Target, an SRCR domain-containing protein from Betaproteobacteria: MSRLLLRLASPLFALLMATPAGAAVLTCNGTINQVRLVTDGSLQVLPSWRGDWVNLCNINTIWKSIPLEVCKRLHASALTAQATQGTTSTYYASATATSCGTMATGTTADAPTSFTNQ

Starting design, a 63-residue minibinder: EKKDRLSIQIDFEKKPNGDYYLKLIARRGGRTYTFEATTVEEFSANWREVSRRILGNPLLNLF

The site combined a target strand, Thr113 to Thr116, with a helix bearing Glu69, Val70, Arg73 and Leu74, and the adjoining loops. The binder's first strand paired with that target strand and laid Ile10 and Phe12 against the helix. Its second strand contributed Tyr20 and Leu22, and its own helix Val40, Phe43 and Trp47. All structures and binding outcomes here were computational predictions, not measurements.

## Round 1

Phe12→Val with Leu22→Asp ranked far worse than the starting design. Phe12 had spanned target Ile66, Val70, Leu74 and Pro112 to Ser114, while Leu22 also met Val70. The variant could not be placed reliably, probably because it shrank one member of this hydrophobic cluster and charged another.

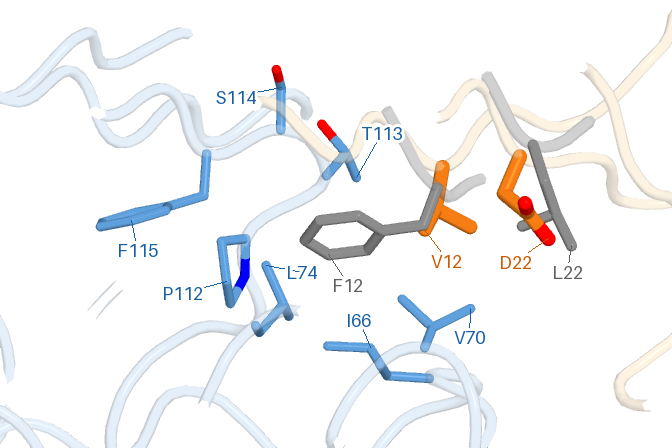
Phe12→Val and Leu22→Asp overlaid on the earlier pose near target Ile66, Val70 and Leu74, with old side chains gray, new ones orange and target residues blue. Only one of the repeated predictions is pictured each time, with dashes for its possible hydrogen bonds; only those that persist from model to model count as bonds in the text.

## Round 2

Lys2→Thr, Phe12→Tyr and Phe43→Gln were together predicted to diminish binding sharply, leaving no dependable pose. Loop residue Lys2 had made no steady contact, but Phe43 had rested on target Val70 and Arg73. Adding polarity at both phenylalanine positions seemed the likelier cause.

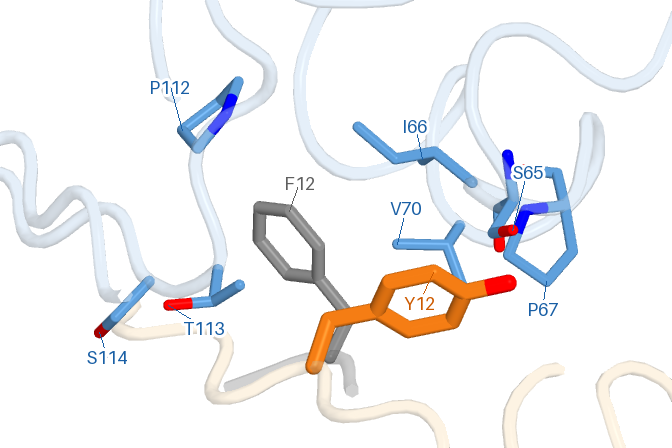
Phe12→Tyr superimposed on the earlier pose, beside target Ile66, Val70 and Pro112.

## Round 3

Ser7→Val in the first strand and Val40→Pro in the helix ranked better, and both were carried forward. Position 7 traded a hydrogen bond to the backbone of target Asn117 for packing against Gln118. Pro40 stayed on target Pro67 but left Glu69, which binder Phe43 and Ser44 now reached. Proline may have helped seat the helix, though neither replacement was tested alone.

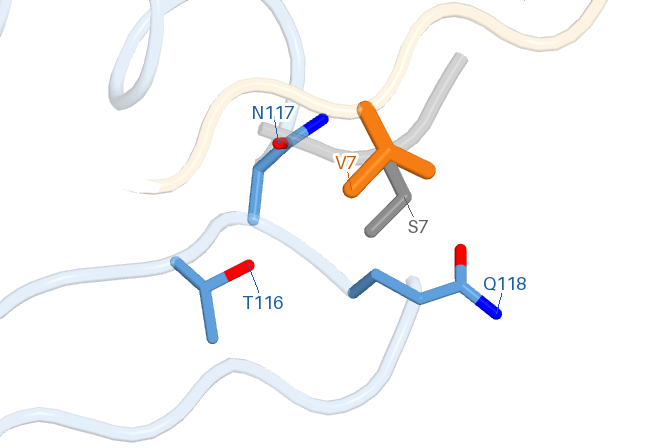
Ser7→Val beside target Thr116, Asn117 and Gln118.

## Round 4

Asp19→Thr and Ser44→Asp were predicted to boost binding and became part of the best design so far. Position 19, in the second strand, had no steady target contact in either form. On the helix, Asp44 kept the packing against target Glu69 and added a salt bridge to Arg73. That bridge plausibly outweighed any repulsion as binder Glu41 came close to target Glu69.

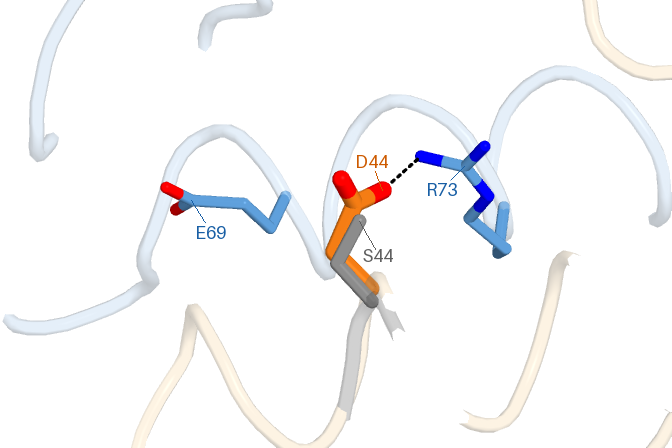
Ser44→Asp with target Glu69 and Arg73.

## Round 5

The combination of Ile10→Asp, Phe12→Ile and Asp44→Arg ranked far worse, and its placement was uncertain. Each replacement had a likely cost: a carboxylate where Ile10 had met target Leu74, the loss of the broad ring at 12, and a positive charge where Asp44 had paired with target Arg73.

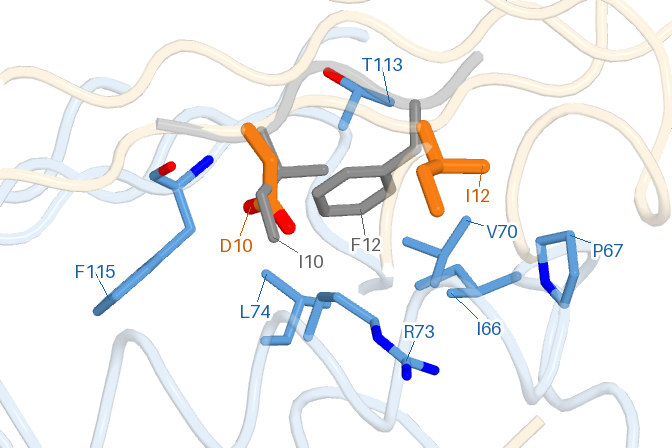
Phe12→Ile and Ile10→Asp laid onto the earlier pose, near target Val70, Arg73 and Leu74.

## Round 6

Val7→Ser with Trp47→Tyr left the ranking essentially unchanged and was not adopted. Ser7 recovered its hydrogen bond to target Asn117, while binder Leu6 lost its own. Tyr47 lay against target Arg73 as the tryptophan had, suggesting that either aromatic ring could serve.

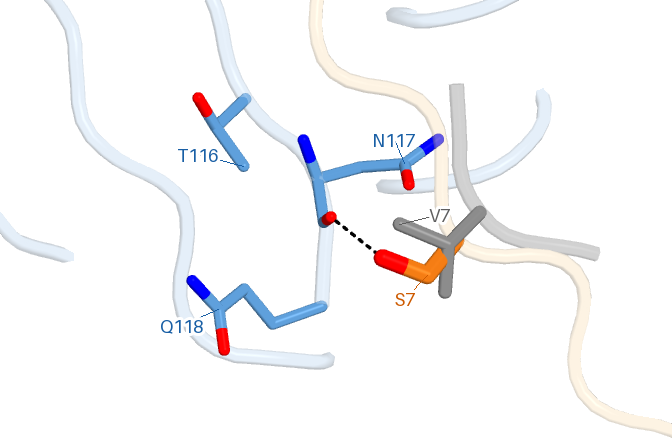
Val7→Ser beside target Thr116, Asn117 and Gln118.

## Round 7

With Lys14→Glu and Asp44→Gln, the design ranked far worse. Glu14, in the first strand, still touched target Ser65 and even gained a hydrogen bond to it. Neutral Gln44 remained against target Glu69 but lost the salt bridge to Arg73. This supported a role for the bridge, although the charge reversal at 14 may also have hurt.

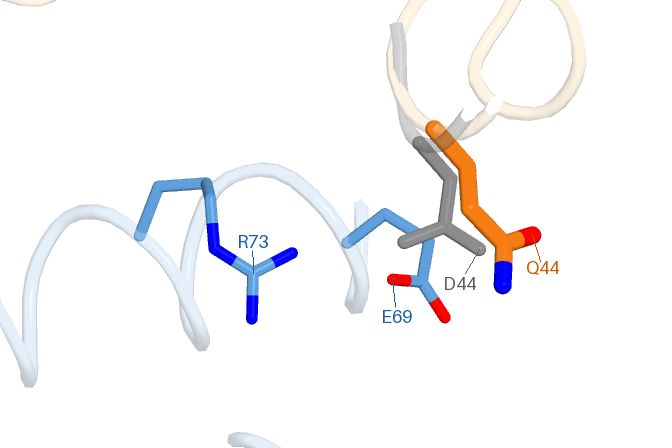
Asp44→Gln with target Glu69 and Arg73.

## Round 8

Gln9→Ser and Ile10→Val, neighbors in the first strand, ranked worse. Ser9 added a hydrogen bond to target Thr116. Val10 preserved the backbone bonds to target Ser114 and Phe115 but no longer reached Arg73 or Leu74, so isoleucine's extra carbon appeared to matter even with the strands still paired.

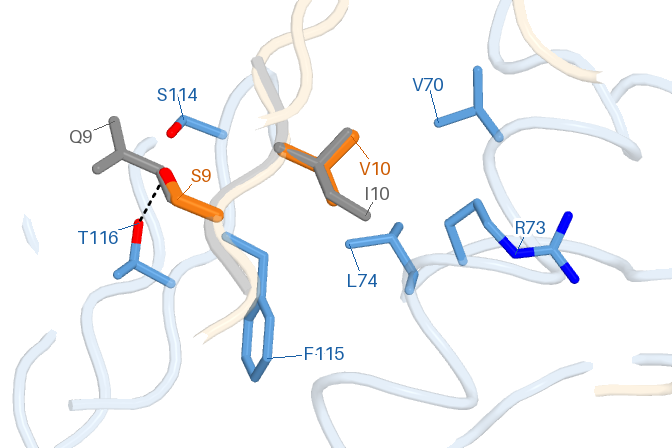
Ile10→Val and Gln9→Ser near target Arg73, Leu74 and Thr116.

## Round 9

Predicted binding diminished steeply with Asp11→Glu, Leu22→Asn and Pro40→Ile. Asp11 had hydrogen-bonded to target Ser114, Leu22 had covered Val70, and Pro40 had met Pro67 and Glu69. No trustworthy pose emerged. As in round 1, a polar residue at binder position 22 was a reasonable suspect, but it was not isolated.

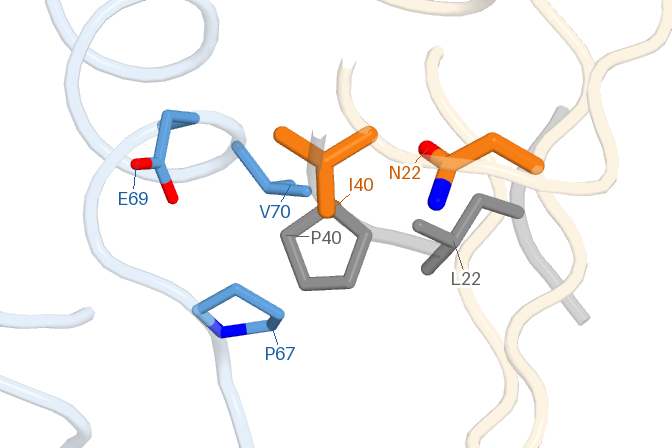
Pro40→Ile and Leu22→Asn near target Pro67, Glu69 and Val70.

## Round 10

Arg5→Leu, Ile8→Tyr and Tyr20→Gln ranked far worse, with no reliable complex to inspect. Loop residue Arg5 had only grazed target Thr84, whereas Ile8 had fitted against target Ala76 and Ser77, and Tyr20 against Pro67. Tyrosine may have been too bulky at 8, and glutamine a poor substitute for the ring at 20.

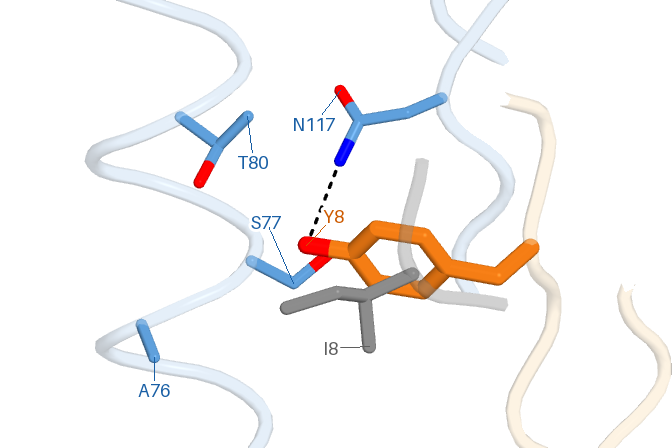
Ile8→Tyr among target Ala76, Ser77, Thr80 and Asn117.

## Round 11

The variant carrying Arg5→Lys, Val7→Tyr and Tyr20→Arg ranked worse. Lys5 and Tyr7 both reached target Gln118, and Arg20 retained tyrosine's contacts with target Pro67 and the Ser65 backbone. However, binder Ile8 lost its packing on target Ala76 and its hydrogen bond to Ser77, perhaps a greater cost than the peripheral gains repaid.

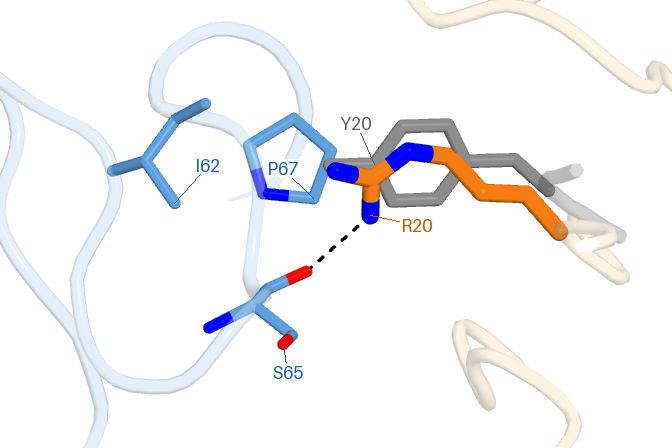
Tyr20→Arg beside target Ile62, Ser65 and Pro67.

## Round 12

Two loop replacements, Leu6→Val and Phe63→Ile, were predicted to diminish binding. Val6 lost the backbone hydrogen bond to target Asn117. The binder's last residue, previously without a steady partner, settled on target Ala76, while binder Ile8 lost both Ala76 and Ser77. The tail may have competed with the strand for that surface.

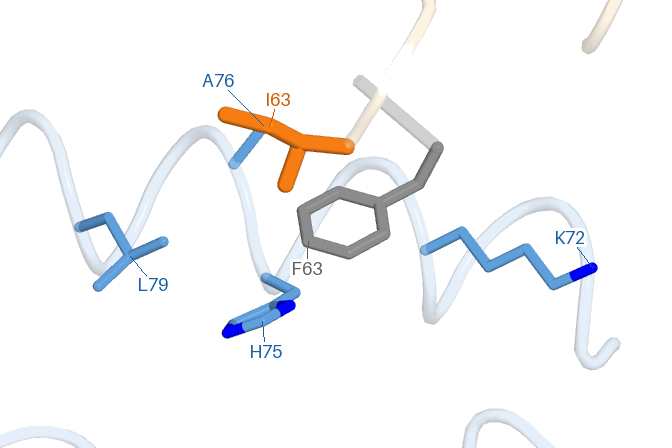
Phe63→Ile near target His75, Ala76 and Leu79, with the old binder laid onto the new pose.

## Round 13

Ile10→Val paired with Lys14→Asn ranked far worse. Val10 held on to target Arg73 but fell short of Leu74, again suggesting an underfilled contact. Asn14 gained a hydrogen bond to target Ser65, which did not rescue the variant. The contacts did not explain why the drop was so large.

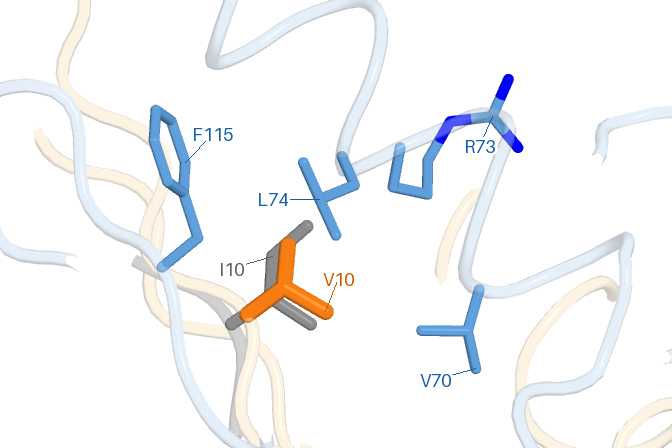
Ile10→Val with target Val70, Arg73, Leu74 and Phe115.

## Round 14

Val7→Thr and Tyr20→Trp ranked worse. Thr7 touched target Gln118, and the larger ring at 20 extended to target Ile62 while keeping the Ser65 and Pro67 contacts. Losses elsewhere may have outweighed this: binder Leu6, Ile8 and Leu24 gave up interactions with target Asn117, Ala76 and Arg73, respectively.

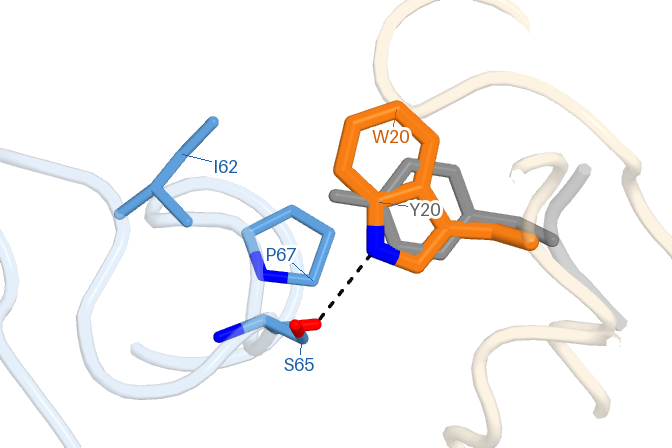
Tyr20→Trp beside target Ile62, Ser65 and Pro67.

## Round 15

Lys15→Leu, Ala26→Val and Phe35→Tyr, one in each binder strand, ranked better and were all kept. None of these positions contacted the target steadily, before or after, and the small shifts elsewhere offered no clear explanation. The replacements may have steadied the binder's sheet, since valine, for example, generally suits a strand better than alanine.

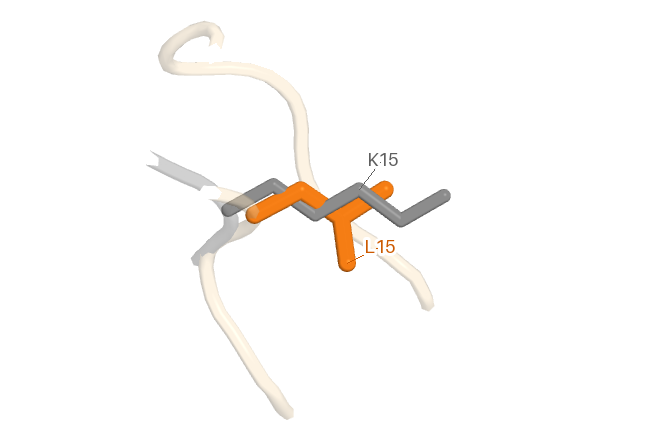
Lys15→Leu, with no target residue near enough to be drawn.

## Round 16

Against the new best design so far, Gln9→Thr with Phe12→Ile ranked worse. Thr9 exchanged packing on target Thr116 for a hydrogen bond. Ile12 kept target Ile66, Val70 and Thr113 but lost Leu74, Pro112 and Ser114, implying that hydrophobicity could not substitute for the ring's reach.

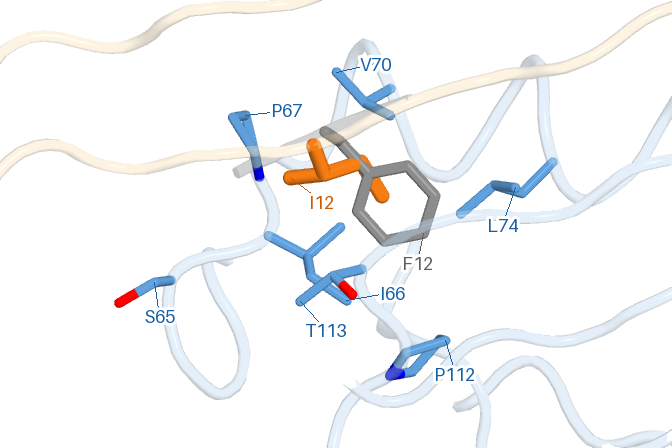
Phe12→Ile among target Ile66, Val70, Leu74 and Pro112.

## Round 17

Ile10→Val and Pro40→Ile were predicted to diminish binding greatly. This time Val10 kept target Leu74 but lost Arg73 and the hydrogen bond to Ser114. Ile40 touched the same target residues as proline had, yet binder Leu22 came off target Val70, which suggested a wider loosening of the interface.

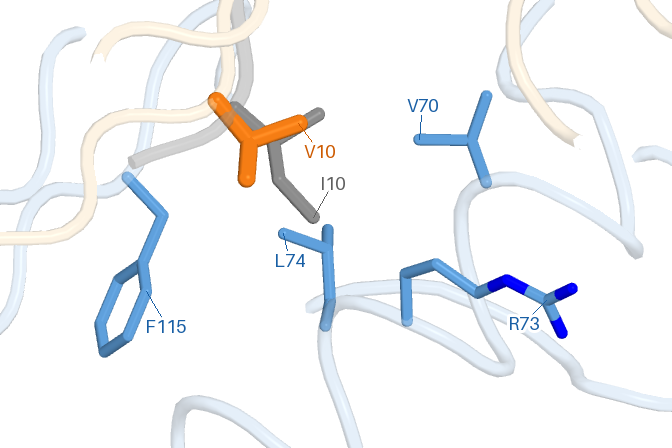
Ile10→Val near target Val70, Arg73, Leu74 and Phe115.

## Round 18

Combining Val7→Ser with Lys14→Glu gave a design that ranked worse. Ser7 only brushed target Gln118, where valine had packed, and Glu14 again hydrogen-bonded to target Ser65. Because serine had been tolerated in round 6, losing the lysine seemed the likelier cause, though its contacts did not show why.

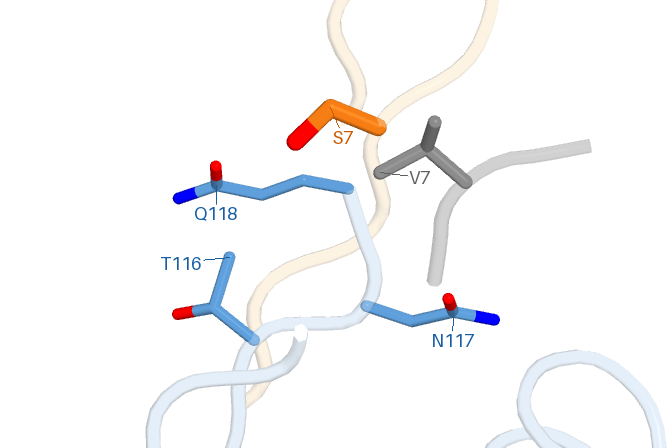
Val7→Ser near target Thr116, Asn117 and Gln118.

## Round 19

Asp11→Ala and Phe43→Leu ranked worse. Alanine gave up the hydrogen bond to target Ser114. Leu43 kept target Val70 and Arg73 but lost Glu69, whose charge now lay close to binder Asp44. Both the missing bond and this likely repulsion could have contributed.

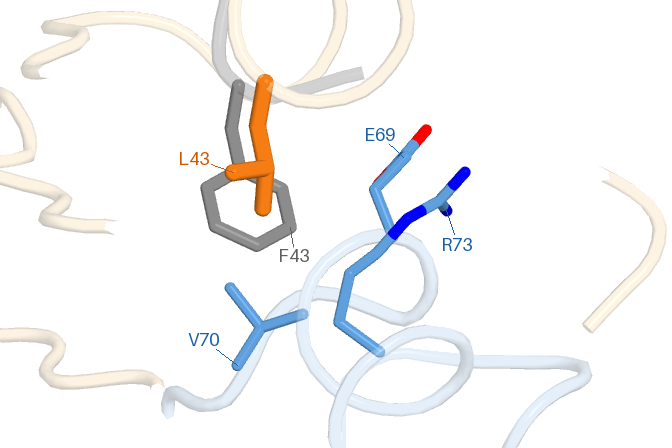
Phe43→Leu with target Glu69, Val70 and Arg73.

## The final design

The best design overall came from round 15: EKKDRLVIQIDFEKLPNGTYYLKLIVRRGGRTYTYEATTPEEFDANWREVSRRILGNPLLNLF

It carried Ser7→Val, Lys15→Leu, Asp19→Thr, Ala26→Val, Phe35→Tyr, Val40→Pro and Ser44→Asp. It ranked far better than the start, and its interface was predicted with confidence.

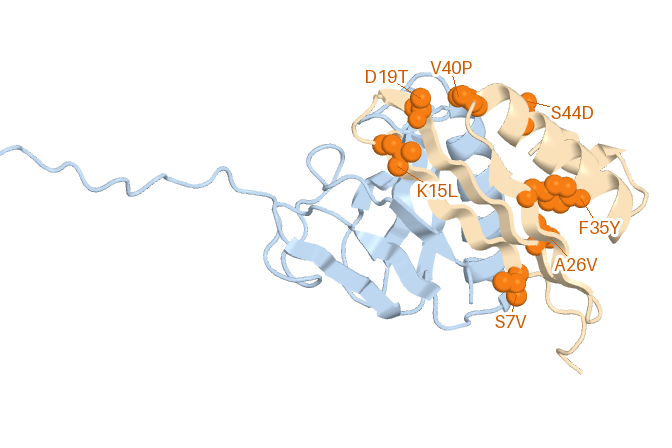
The final complex, with the target pale blue, the binder pale orange and side chains that differ from the start as orange spheres.

## What the predictions favored

Since replacements always came in groups, the preferences at single positions remain inferences. The predictions favored a binder strand paired with target Thr113 to Phe115, carrying hydrophobic side chains sized to reach the target helix: Ile8 at Ala76 and Ser77, Ile10 at Arg73 and Leu74, and Phe12 across Ile66, Val70 and Leu74. Binder Leu22 and Phe43 completed the cover over target Val70.

Around this core, they favored an acidic residue at binder position 44 and an aromatic ring at 47, both against target Arg73. Binder Tyr20 and Pro40 suited target Pro67, while binder Asp11 and Lys14 were best left beside target Ser114 and Ser65. Strand positions away from the interface also offered gains.

The changes to avoid were shortening Ile10, replacing Phe12, making binder position 22 or 43 polar, and removing the negative charge at 44. Extra hydrogen bonds or larger side chains at the rim did not boost predicted binding when core packing or the salt bridge was lost with them.